The target is a CYTH domain-containing protein from Acidobacteriota.

Target sequence: MKHAHPMEIEMKFRIPALAPARLRLEACGFLLASAQGPELSVLWDRDGELRAQGGALRLRRYGGTATLTWKGARVPDPLLKIRPEVETTVGDPAALEGILGQMGFGPVFEMRKSRSVWNRGALVACLDEAPFGCYLELEGSPGAIREAMGQLGLEEAQVEPRSYVTLFRELG

Starting minibinder sequence: SFAERAQEAARYLGLLIQFVRAHPDDPELAREFDAAWDRNPLRKRETGVFSFDDFKDDLFAGPRRAPVRGEFEAVAAQ

This is the structural model for those sequences.
């Protein structure tokens, strides 16, 4: 088996409010996978090394689950966010934080938002409320994202190219 | 390194997405991309690793796609 790395393909949209978007997701056959609720994300870094490379290491707590995610730099694309991403659940996040500390990593940034997660086949939609506004994210194949964009009434003018890290730093 | 290989795979994936987008007269190619993407359940799994070479081989399987595969490889070699 050849080794390669996981990839994320997604598009984020500014939306005026969660409730109308939730109704449209339901009408379009998305099923709720994780309830609307608080998400805490903490970025960890060592001497700014990951940030300097355009990447991130994130420990996220949401829905009673902790998840560690490494992200590489974004590949240029006019519409899609494409980047390497490796992620795993964490059974003991306090122990993980201790391990990261022993390796020279420390928490460098914290983001809090409300999230729900919805699935339709392999396509994932997230409804997010941050201090600076509401967003809908679609993750999946490029064609599935484009199809769902049309079905959900999302326009290219609503695309938010900035990551949440950038948005929180600029607007939070 | 791991990070360098991951970034290279992402770069080739981005090139392939742009390549498919540049072939609007072959809408079957875009549908084949989406289907191949959905068949690769390891792209985000904890123990699985995305293989760009395996994905490319799956997408361009069969002799009917050999010319299109060659065209992509020529573009990606630049």
């Amino acid at each position: 088996m050849k080794h390669a790395h996981p990839m994320e393909i997604e598009m984020k949209f500014r939306i005026p409010a969660l409730a109308p978007a939730r109704l449209r997701l339901e009408a379009c056959g998305f099923l709720l996978a994780s309830a609307q609720g608080p998400e805490l994300s903490v970025l960890w870094d060592r001497d700014g090394e990951l940030r300097a490379q355009g990447g991130a290491l994130r420990l996220r707590r949401y829905g009673g689950t902790a998840t560690l995610t490494w992200k590489g730099a974004r590949v240029p694309d006019p519409l899609l966010k494409i980047r390497p991403e490796v992620e795993t659940t964490v059974g003991d996040p306090a122990a993980l934080e201790g391990i990261l500390g022993q390796m020279g990593f420390g928490p460098v940034f914290e983001m809090r938002k409300s999230r729900s997660v919805w699935n339709r086949g392999a396509l994932v939609a997230c409804l997010d409320e941050a201090p600076f506004g509401c967003y809908l994210e679609l993750e999946g194949s490029p064609g599935a994202i484009r199809e769902a964009m049309g079905q959900l009434g999302l326009e290219e003018a609503q695309v938010e190219p900035r990551s949440y890290v950038t948005l929180f730093r600029e607007l939070g | 390194s791991f990070a360098e290989r991951a970034q290279e795979a992402a770069r080739y994936l981005g090139l392939l997405i742009q390549f498919v987008r540049a072939h609007p007269d072959d809408p079957e190619l875009a549908r084949e991309f989406d289907a191949a993407w959905d068949r690769n359940p390891l792209r985000k799994r904890e123990t699985g690793v995305f293989s760009f070479d395996d994905f490319k081989d799956d997408l361009f399987a069969g002799p009917r796609r050999a010319p299109v595969r060659g065209e992509f490889e020529a573009v990606a070699a630049q």

All structures and outcomes here are computed predictions, unverified by experiment.

## Round 1: A6G

Q: Should I prioritize A6G when choosing binders to make?

A: No, predicted binding falls. Ala6, in the binder's first helix, rests against target Trp70 and Pro84. Glycine lacks the methyl group and only grazes the target, while binder Phe2 also loses Trp70. Reduced packing may matter here. The starting design stays.

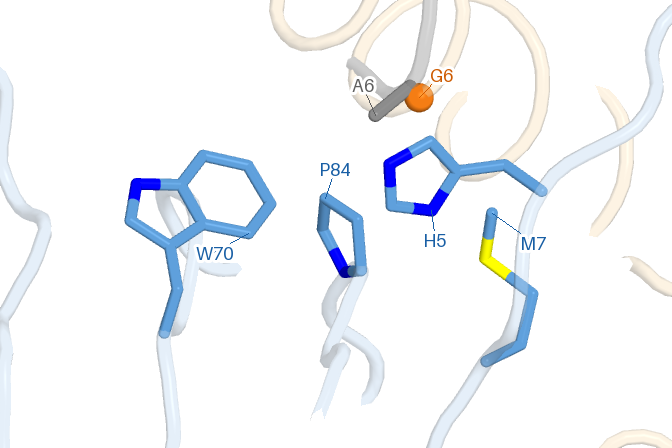
A6G, with the old side chain gray, the new one orange, and target His5, Met7, Trp70 and Pro84 blue. Only one of the repeated predictions is pictured each time, with dashes for its possible hydrogen bonds; the text counts only contacts that most of the models share.

## Round 2: P41F

Q: Is P41F likely to hurt the interaction?

A: No, it is expected to help. Pro41, in the binder's second helix, has no lasting target contact. Phenylalanine reaches target Ala122, Val124 and Glu139, and binder Asp38 gains a hydrogen bond to target Ser141 as Asp34 loses one. The ring probably covers unused, partly nonpolar surface, and removing proline may steady the helix. P41F is carried forward.

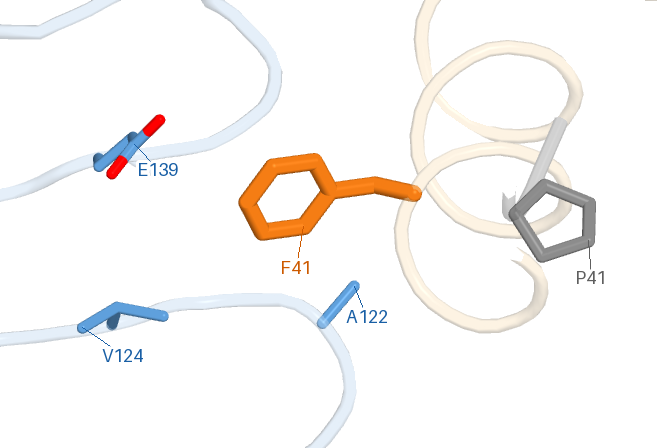
P41F beside target Ala122, Val124 and Glu139.

## Round 3: A6L, D34E, F50Y

Q: Claim: A6L with D34E and F50Y beats the best design so far. Agree or disagree?

A: Disagree; it is predicted to bind worse. Leu6 only brushes target Trp70, where alanine nestled. The longer Glu34 adds hydrogen bonds to target Ser141 and Ala144, but binder Asp38 loses its own to Ser141. Tyr50, in a binder loop, adds target His5. No single mutation can be blamed, and all are dropped.

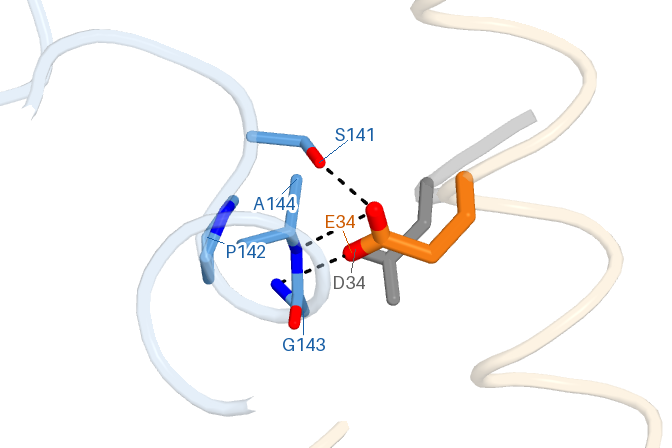
D34E beside target Ser141, Pro142, Gly143 and Ala144.

## Round 4: A6G

Q: With Phe41 in place, does A6G do anything to binding?

A: Not really, the prediction is neutral. Alanine's contact with target Trp70 goes again, but binder Phe2 gains a backbone hydrogen bond to target His5. The methyl group's value seems to depend on the rest of the design. Ala6 stays.

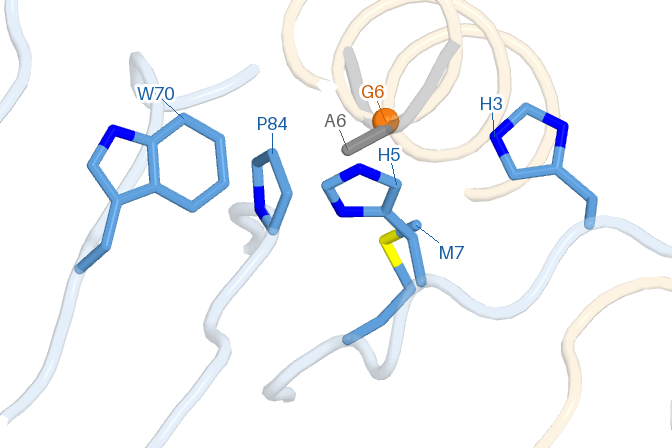
A6G near target His3, His5, Met7, Trp70 and Pro84.

## Round 5: F33Y

Q: What's the binding verdict on F33Y?

A: Unfavorable: much weaker predicted binding. Either ring, in the binder's second helix, lies against target Pro142. With tyrosine, however, binder Leu13 loses target Ile82, and binder Asp38 loses its hydrogen bond to target Ser141. The added hydroxyl may be hard to accommodate in this nonpolar spot. Phe33 stays.

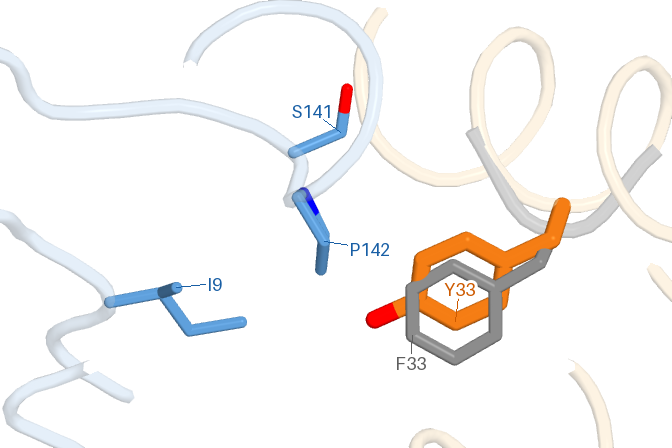
F33Y near target Ile9, Ser141 and Pro142.

## Round 6: F2M, R21I, D53V

Q: Assume F2M, R21I and D53V are introduced. Is binding predicted to drop?

A: Yes, steeply. Phe2 leans on target Val86, whereas methionine only skims target His5. Uncharged Ile21 cannot keep arginine's salt bridge to target Asp77. Binder position 53 has no stable contact either way. Both losses, at opposite ends of the first helix, are plausible causes. None is kept.

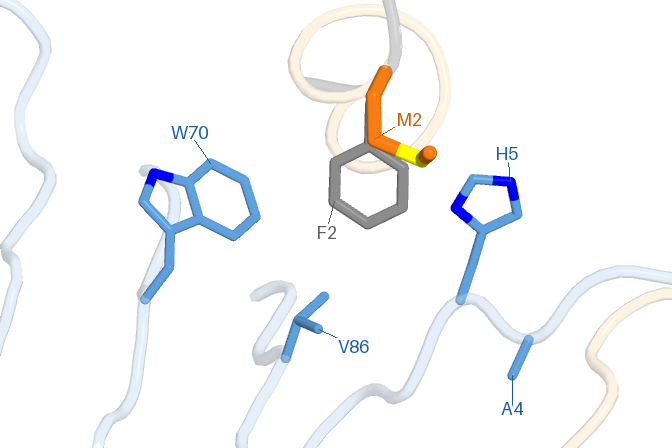
F2M near target Ala4, His5, Trp70 and Val86.

## Round 7: Q7D

Q: Does Q7D deserve priority?

A: Not particularly; predicted binding is about unchanged. Binder Gln7 hydrogen-bonds to the backbone of target Ala73 and lies against Pro84. The shorter aspartate hardly reaches either. That bond may be dispensable, or offset by a new one from binder Asp38 to the backbone of target Ser141. Gln7 stays.

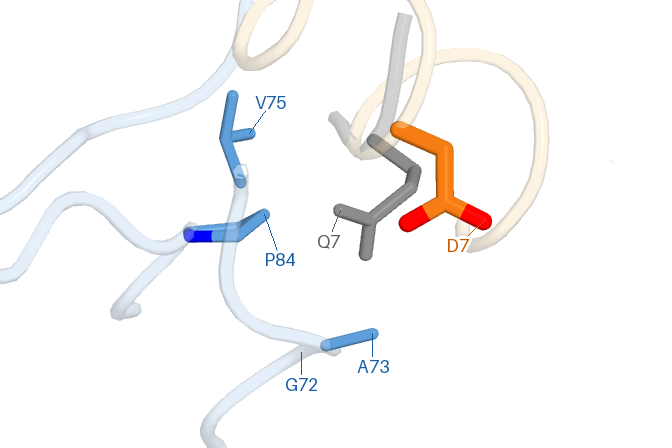
Q7D near target Gly72, Ala73, Val75 and Pro84.

## Round 8: R5E, A6G, N40H

Q: Are R5E, A6G and N40H together likely to harm the interaction?

A: No, the model expects them to help. Glu5 settles against target His5, which arginine only grazed; an acid may suit a histidine neighbour better. Gly6 gives up target Trp70, and binder position 40 stays without a regular partner. Binder Phe41 adds target Gly140. A6G alone was neutral, but no variant isolates the source of this gain. All three are carried forward.

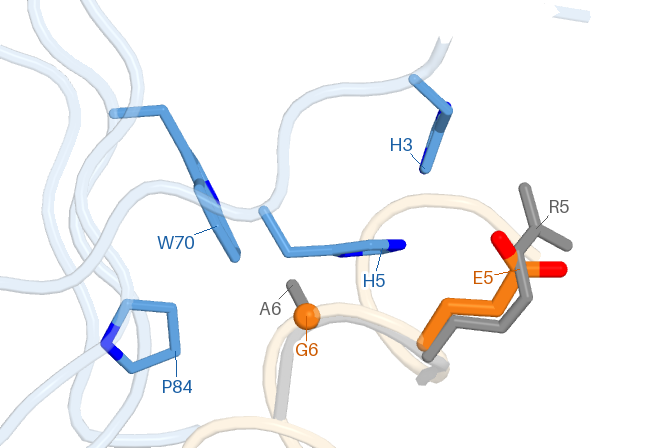
A6G and R5E near target His3, His5, Trp70 and Pro84.

## Round 9: Q7M, A10V, F41I

Q: Claim: Q7M with A10V and F41I improves on the best design so far. Agree?

A: Disagree; modelled binding is worse. Met7 loses the hydrogen bond to target Ala73, while the bulkier Val10 adds target Val75 and Ile82. Ile41 keeps Ala122 but gives up target Val124, Glu139 and Gly140. Losing the ring's reach is a plausible cause, though not an isolated one. The set is discarded.

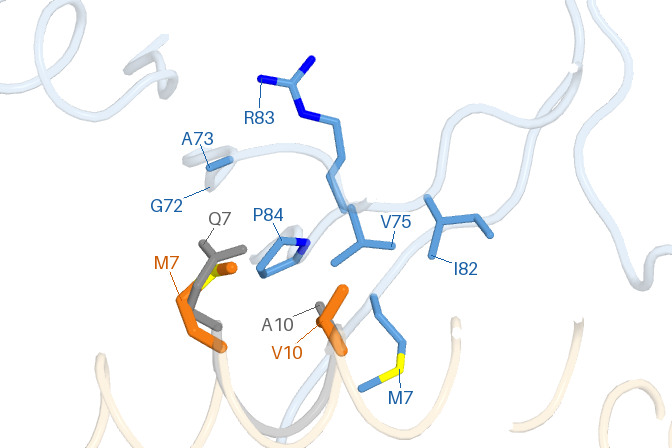
A10V and Q7M near target Met7, Ala73, Val75, Ile82 and Pro84.

## Round 10: G6A, Y12E, F41P

Q: Do G6A, Y12E and F41P together affect binding at all?

A: Yes, they are predicted to weaken it greatly. Ala6 regains target Trp70, and binder position 12 has no firm contact either way. Pro41 loses all the ring's contacts, the binder shifts, and its Asp38 stops hydrogen-bonding to target Ser141. Given round 2, F41P is the leading suspect. None is retained.

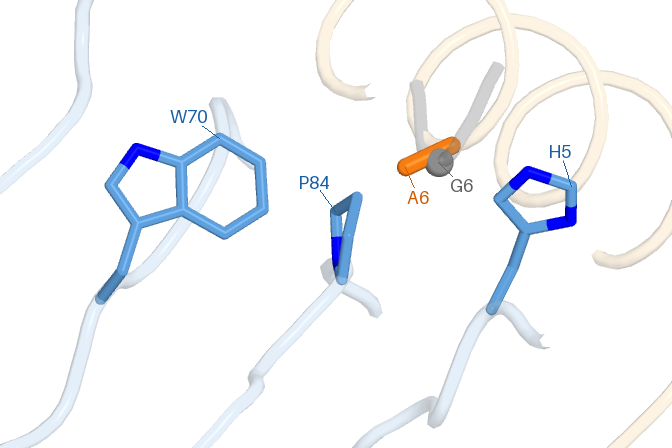
G6A near target His5, Trp70 and Pro84.

## Round 11: A9V

Q: What's the verdict on A9V?

A: Indifferent: no real change in predicted binding. Both residues, in the binder's first helix, touch target His5 and Met7. Valine's extra bulk finds no new partner, and binder Phe52 loses target Met7. Ala9 stays.

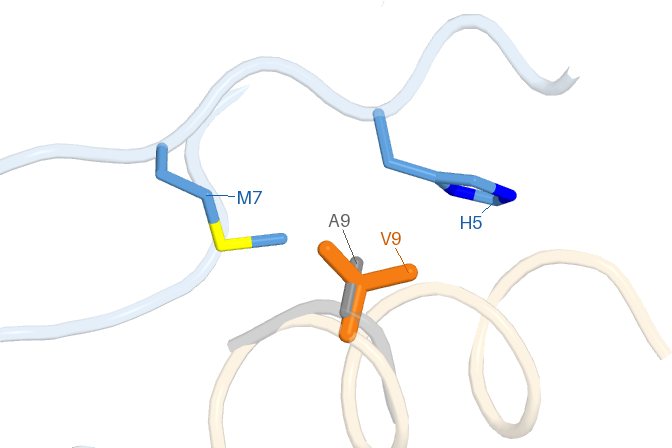
A9V beside target His5 and Met7.

## Round 12: L42M

Q: Suppose L42M is introduced. Is binding predicted to drop?

A: No, it is predicted to stay level. Binder Leu42 rests on target Ala122, and the more flexible methionine also reaches Gly121. Either nonpolar side chain seems adequate against this loop. Leu42 stays.

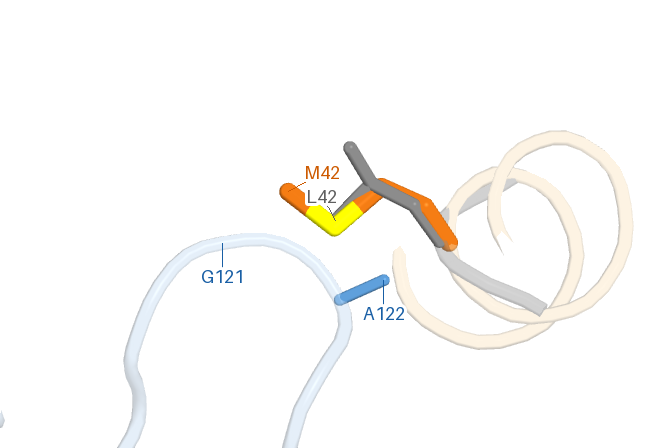
L42M beside target Gly121 and Ala122.

## Round 13: I17S, Q18M, F52Y

Q: Should I prioritize the combination of I17S, Q18M and F52Y?

A: No, predicted binding falls sharply. Beforehand, binder Ile17 sits against target Ile82 and Pro142, Gln18 grazes target Pro76, and Phe52 meets target Met7. The variant cannot be placed reliably, so its contacts are unknown. Small, polar serine may undo a hydrophobic anchor, but the other mutations could contribute. All are dropped.

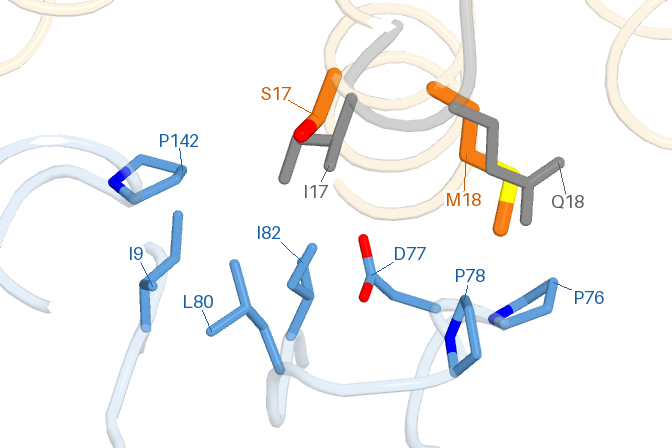
I17S and Q18M near target Pro76, Asp77, Leu80, Ile82 and Pro142.

## Round 14: Q18N

Q: Is Q18N likely to hurt binding?

A: No, predicted binding stays about the same. Binder Gln18 just brushes target Pro76, and the shorter asparagine just brushes Asp77. Neither amide seems to contribute much at this edge. Gln18 stays.

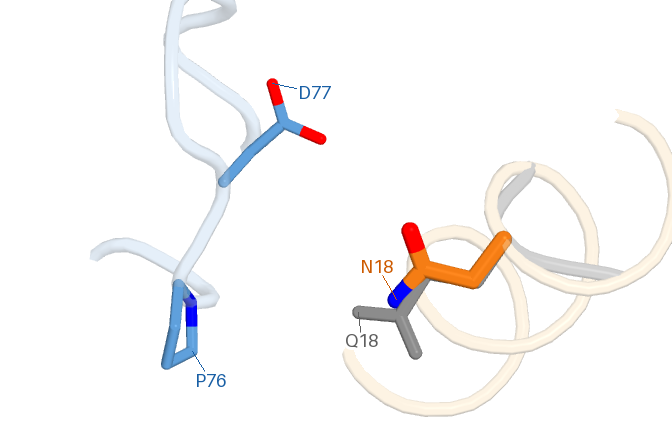
Q18N near target Pro76 and Asp77.

## Round 15: R65W

Q: Claim: R65W makes a better binder than the best design so far. Agree or disagree?

A: Agree, it is predicted to bind better. Position 65 lies in a binder loop, where neither arginine nor tryptophan holds a target contact, so the contacts do not explain the gain. R65W is carried forward.

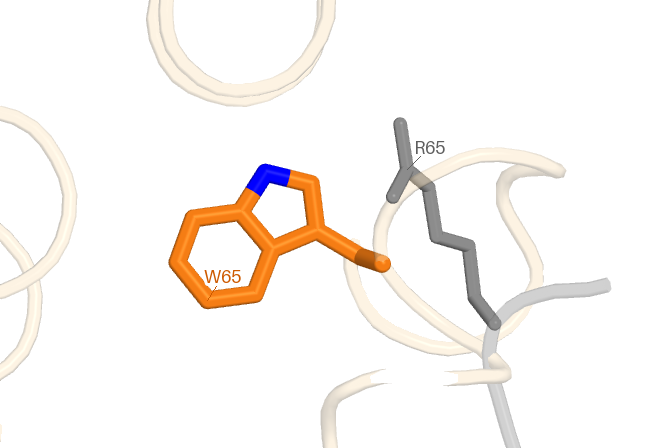
R65W, with no target residue close enough to be drawn.

## Round 16: D34F, L42M, R45I

Q: Does combining D34F, L42M and R45I do anything to binding?

A: Yes, it weakens modelled binding. Phe34 adds packing but loses aspartate's hydrogen bond to the backbone of target Gly143. Ile45 gains target Val124 but loses arginine's hydrogen bonds to the backbone of Gly121 and Ala122. Met42, neutral alone earlier, again adds Gly121. These target loops may need polar partners. The set is discarded.

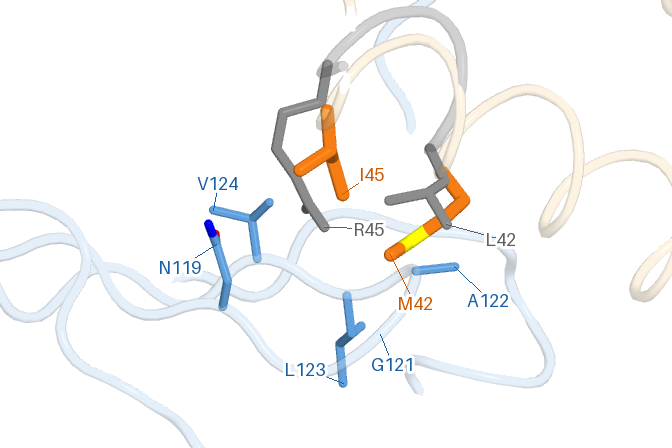
R45I and L42M near target Asn119, Gly121, Ala122 and Val124.

## Round 17: A10R

Q: What's the binding verdict on A10R?

A: Unfavorable: weaker binding is predicted. Binder Ala10 tucks against target Met7 and Pro84. Arginine keeps both and hydrogen-bonds to the backbone of target Ala73 and Arg74, but binder Gln7 loses Ala73 and binder Ala3 loses target Trp70. The long side chain seems to displace its neighbours. Ala10 stays.

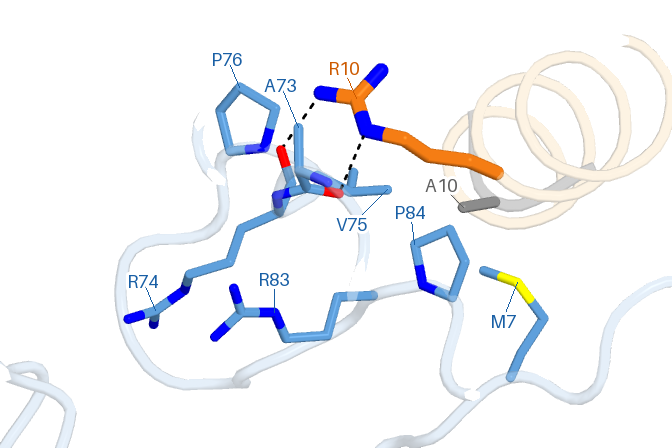
A10R near target Met7, Ala73, Arg74, Val75 and Pro84.

## Round 18: G6A

Q: Assume G6A is introduced alone. Is binding predicted to drop?

A: No, it is predicted to hold level. Alanine meets target His5, Trp70 and Pro84, where glycine makes little contact, and binder Phe2 regains Trp70. As in round 4, this packing seems to matter little with Phe41 present. Gly6 stays.

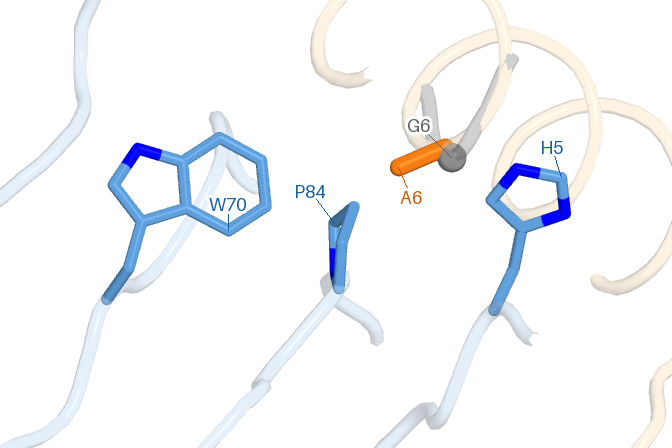
G6A beside target His5, Trp70 and Pro84.

## The overall best design

The design from round 15 carries R5E, A6G, N40H, P41F and R65W. It is predicted to bind far better than the start, with a confidently modelled interface.

Final sequence: SFAEEGQEAARYLGLLIQFVRAHPDDPELAREFDAAWDRHFLRKRETGVFSFDDFKDDLFAGPRWAPVRGEFEAVAAQ

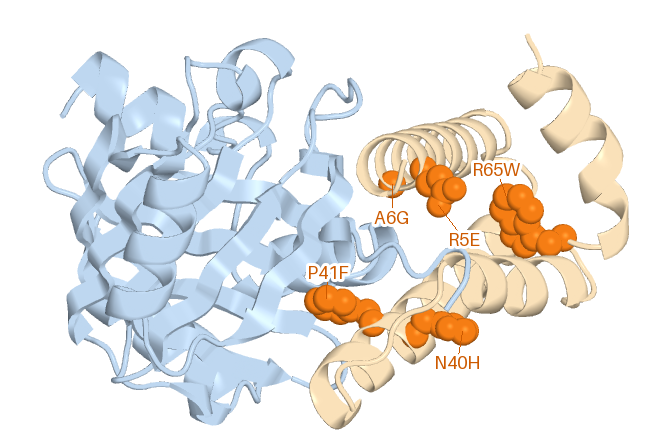
The final complex, with the target pale blue, the binder pale orange, and side chains that differ from the start as orange spheres.

## What this target wants from a binder

The predictions favor a hydrophobic centre, with binder Leu13, Ile17, Phe33 and Trp37 covering target Met7, Ile9, Ile82 and Pro142. Of these binder residues, only Phe33 was changed alone, and the model strongly prefers it to tyrosine. They also favor phenylalanine at binder position 41, spanning target Ala122, Val124, Glu139 and Gly140.

Around this centre, the favored designs keep polar partners: binder Arg21 for target Asp77, Asp34 and Asp38 for the target's Ser141 to Gly143 stretch, and Arg45 for the backbone of target Gly121 and Ala122. They also keep binder Phe2 against target Val86. The evidence here comes from grouped mutations and modelled contacts.

Small residues suit binder positions 6 and 10, while positions 7, 9, 18 and 42 tolerate the single substitutions tried. Trp65 is favored for reasons the contacts leave open. The predictions argue against proline at 41, a hydroxyl at 33, arginine at 10 and, less certainly, serine at 17 or trading the polar partners for nonpolar bulk.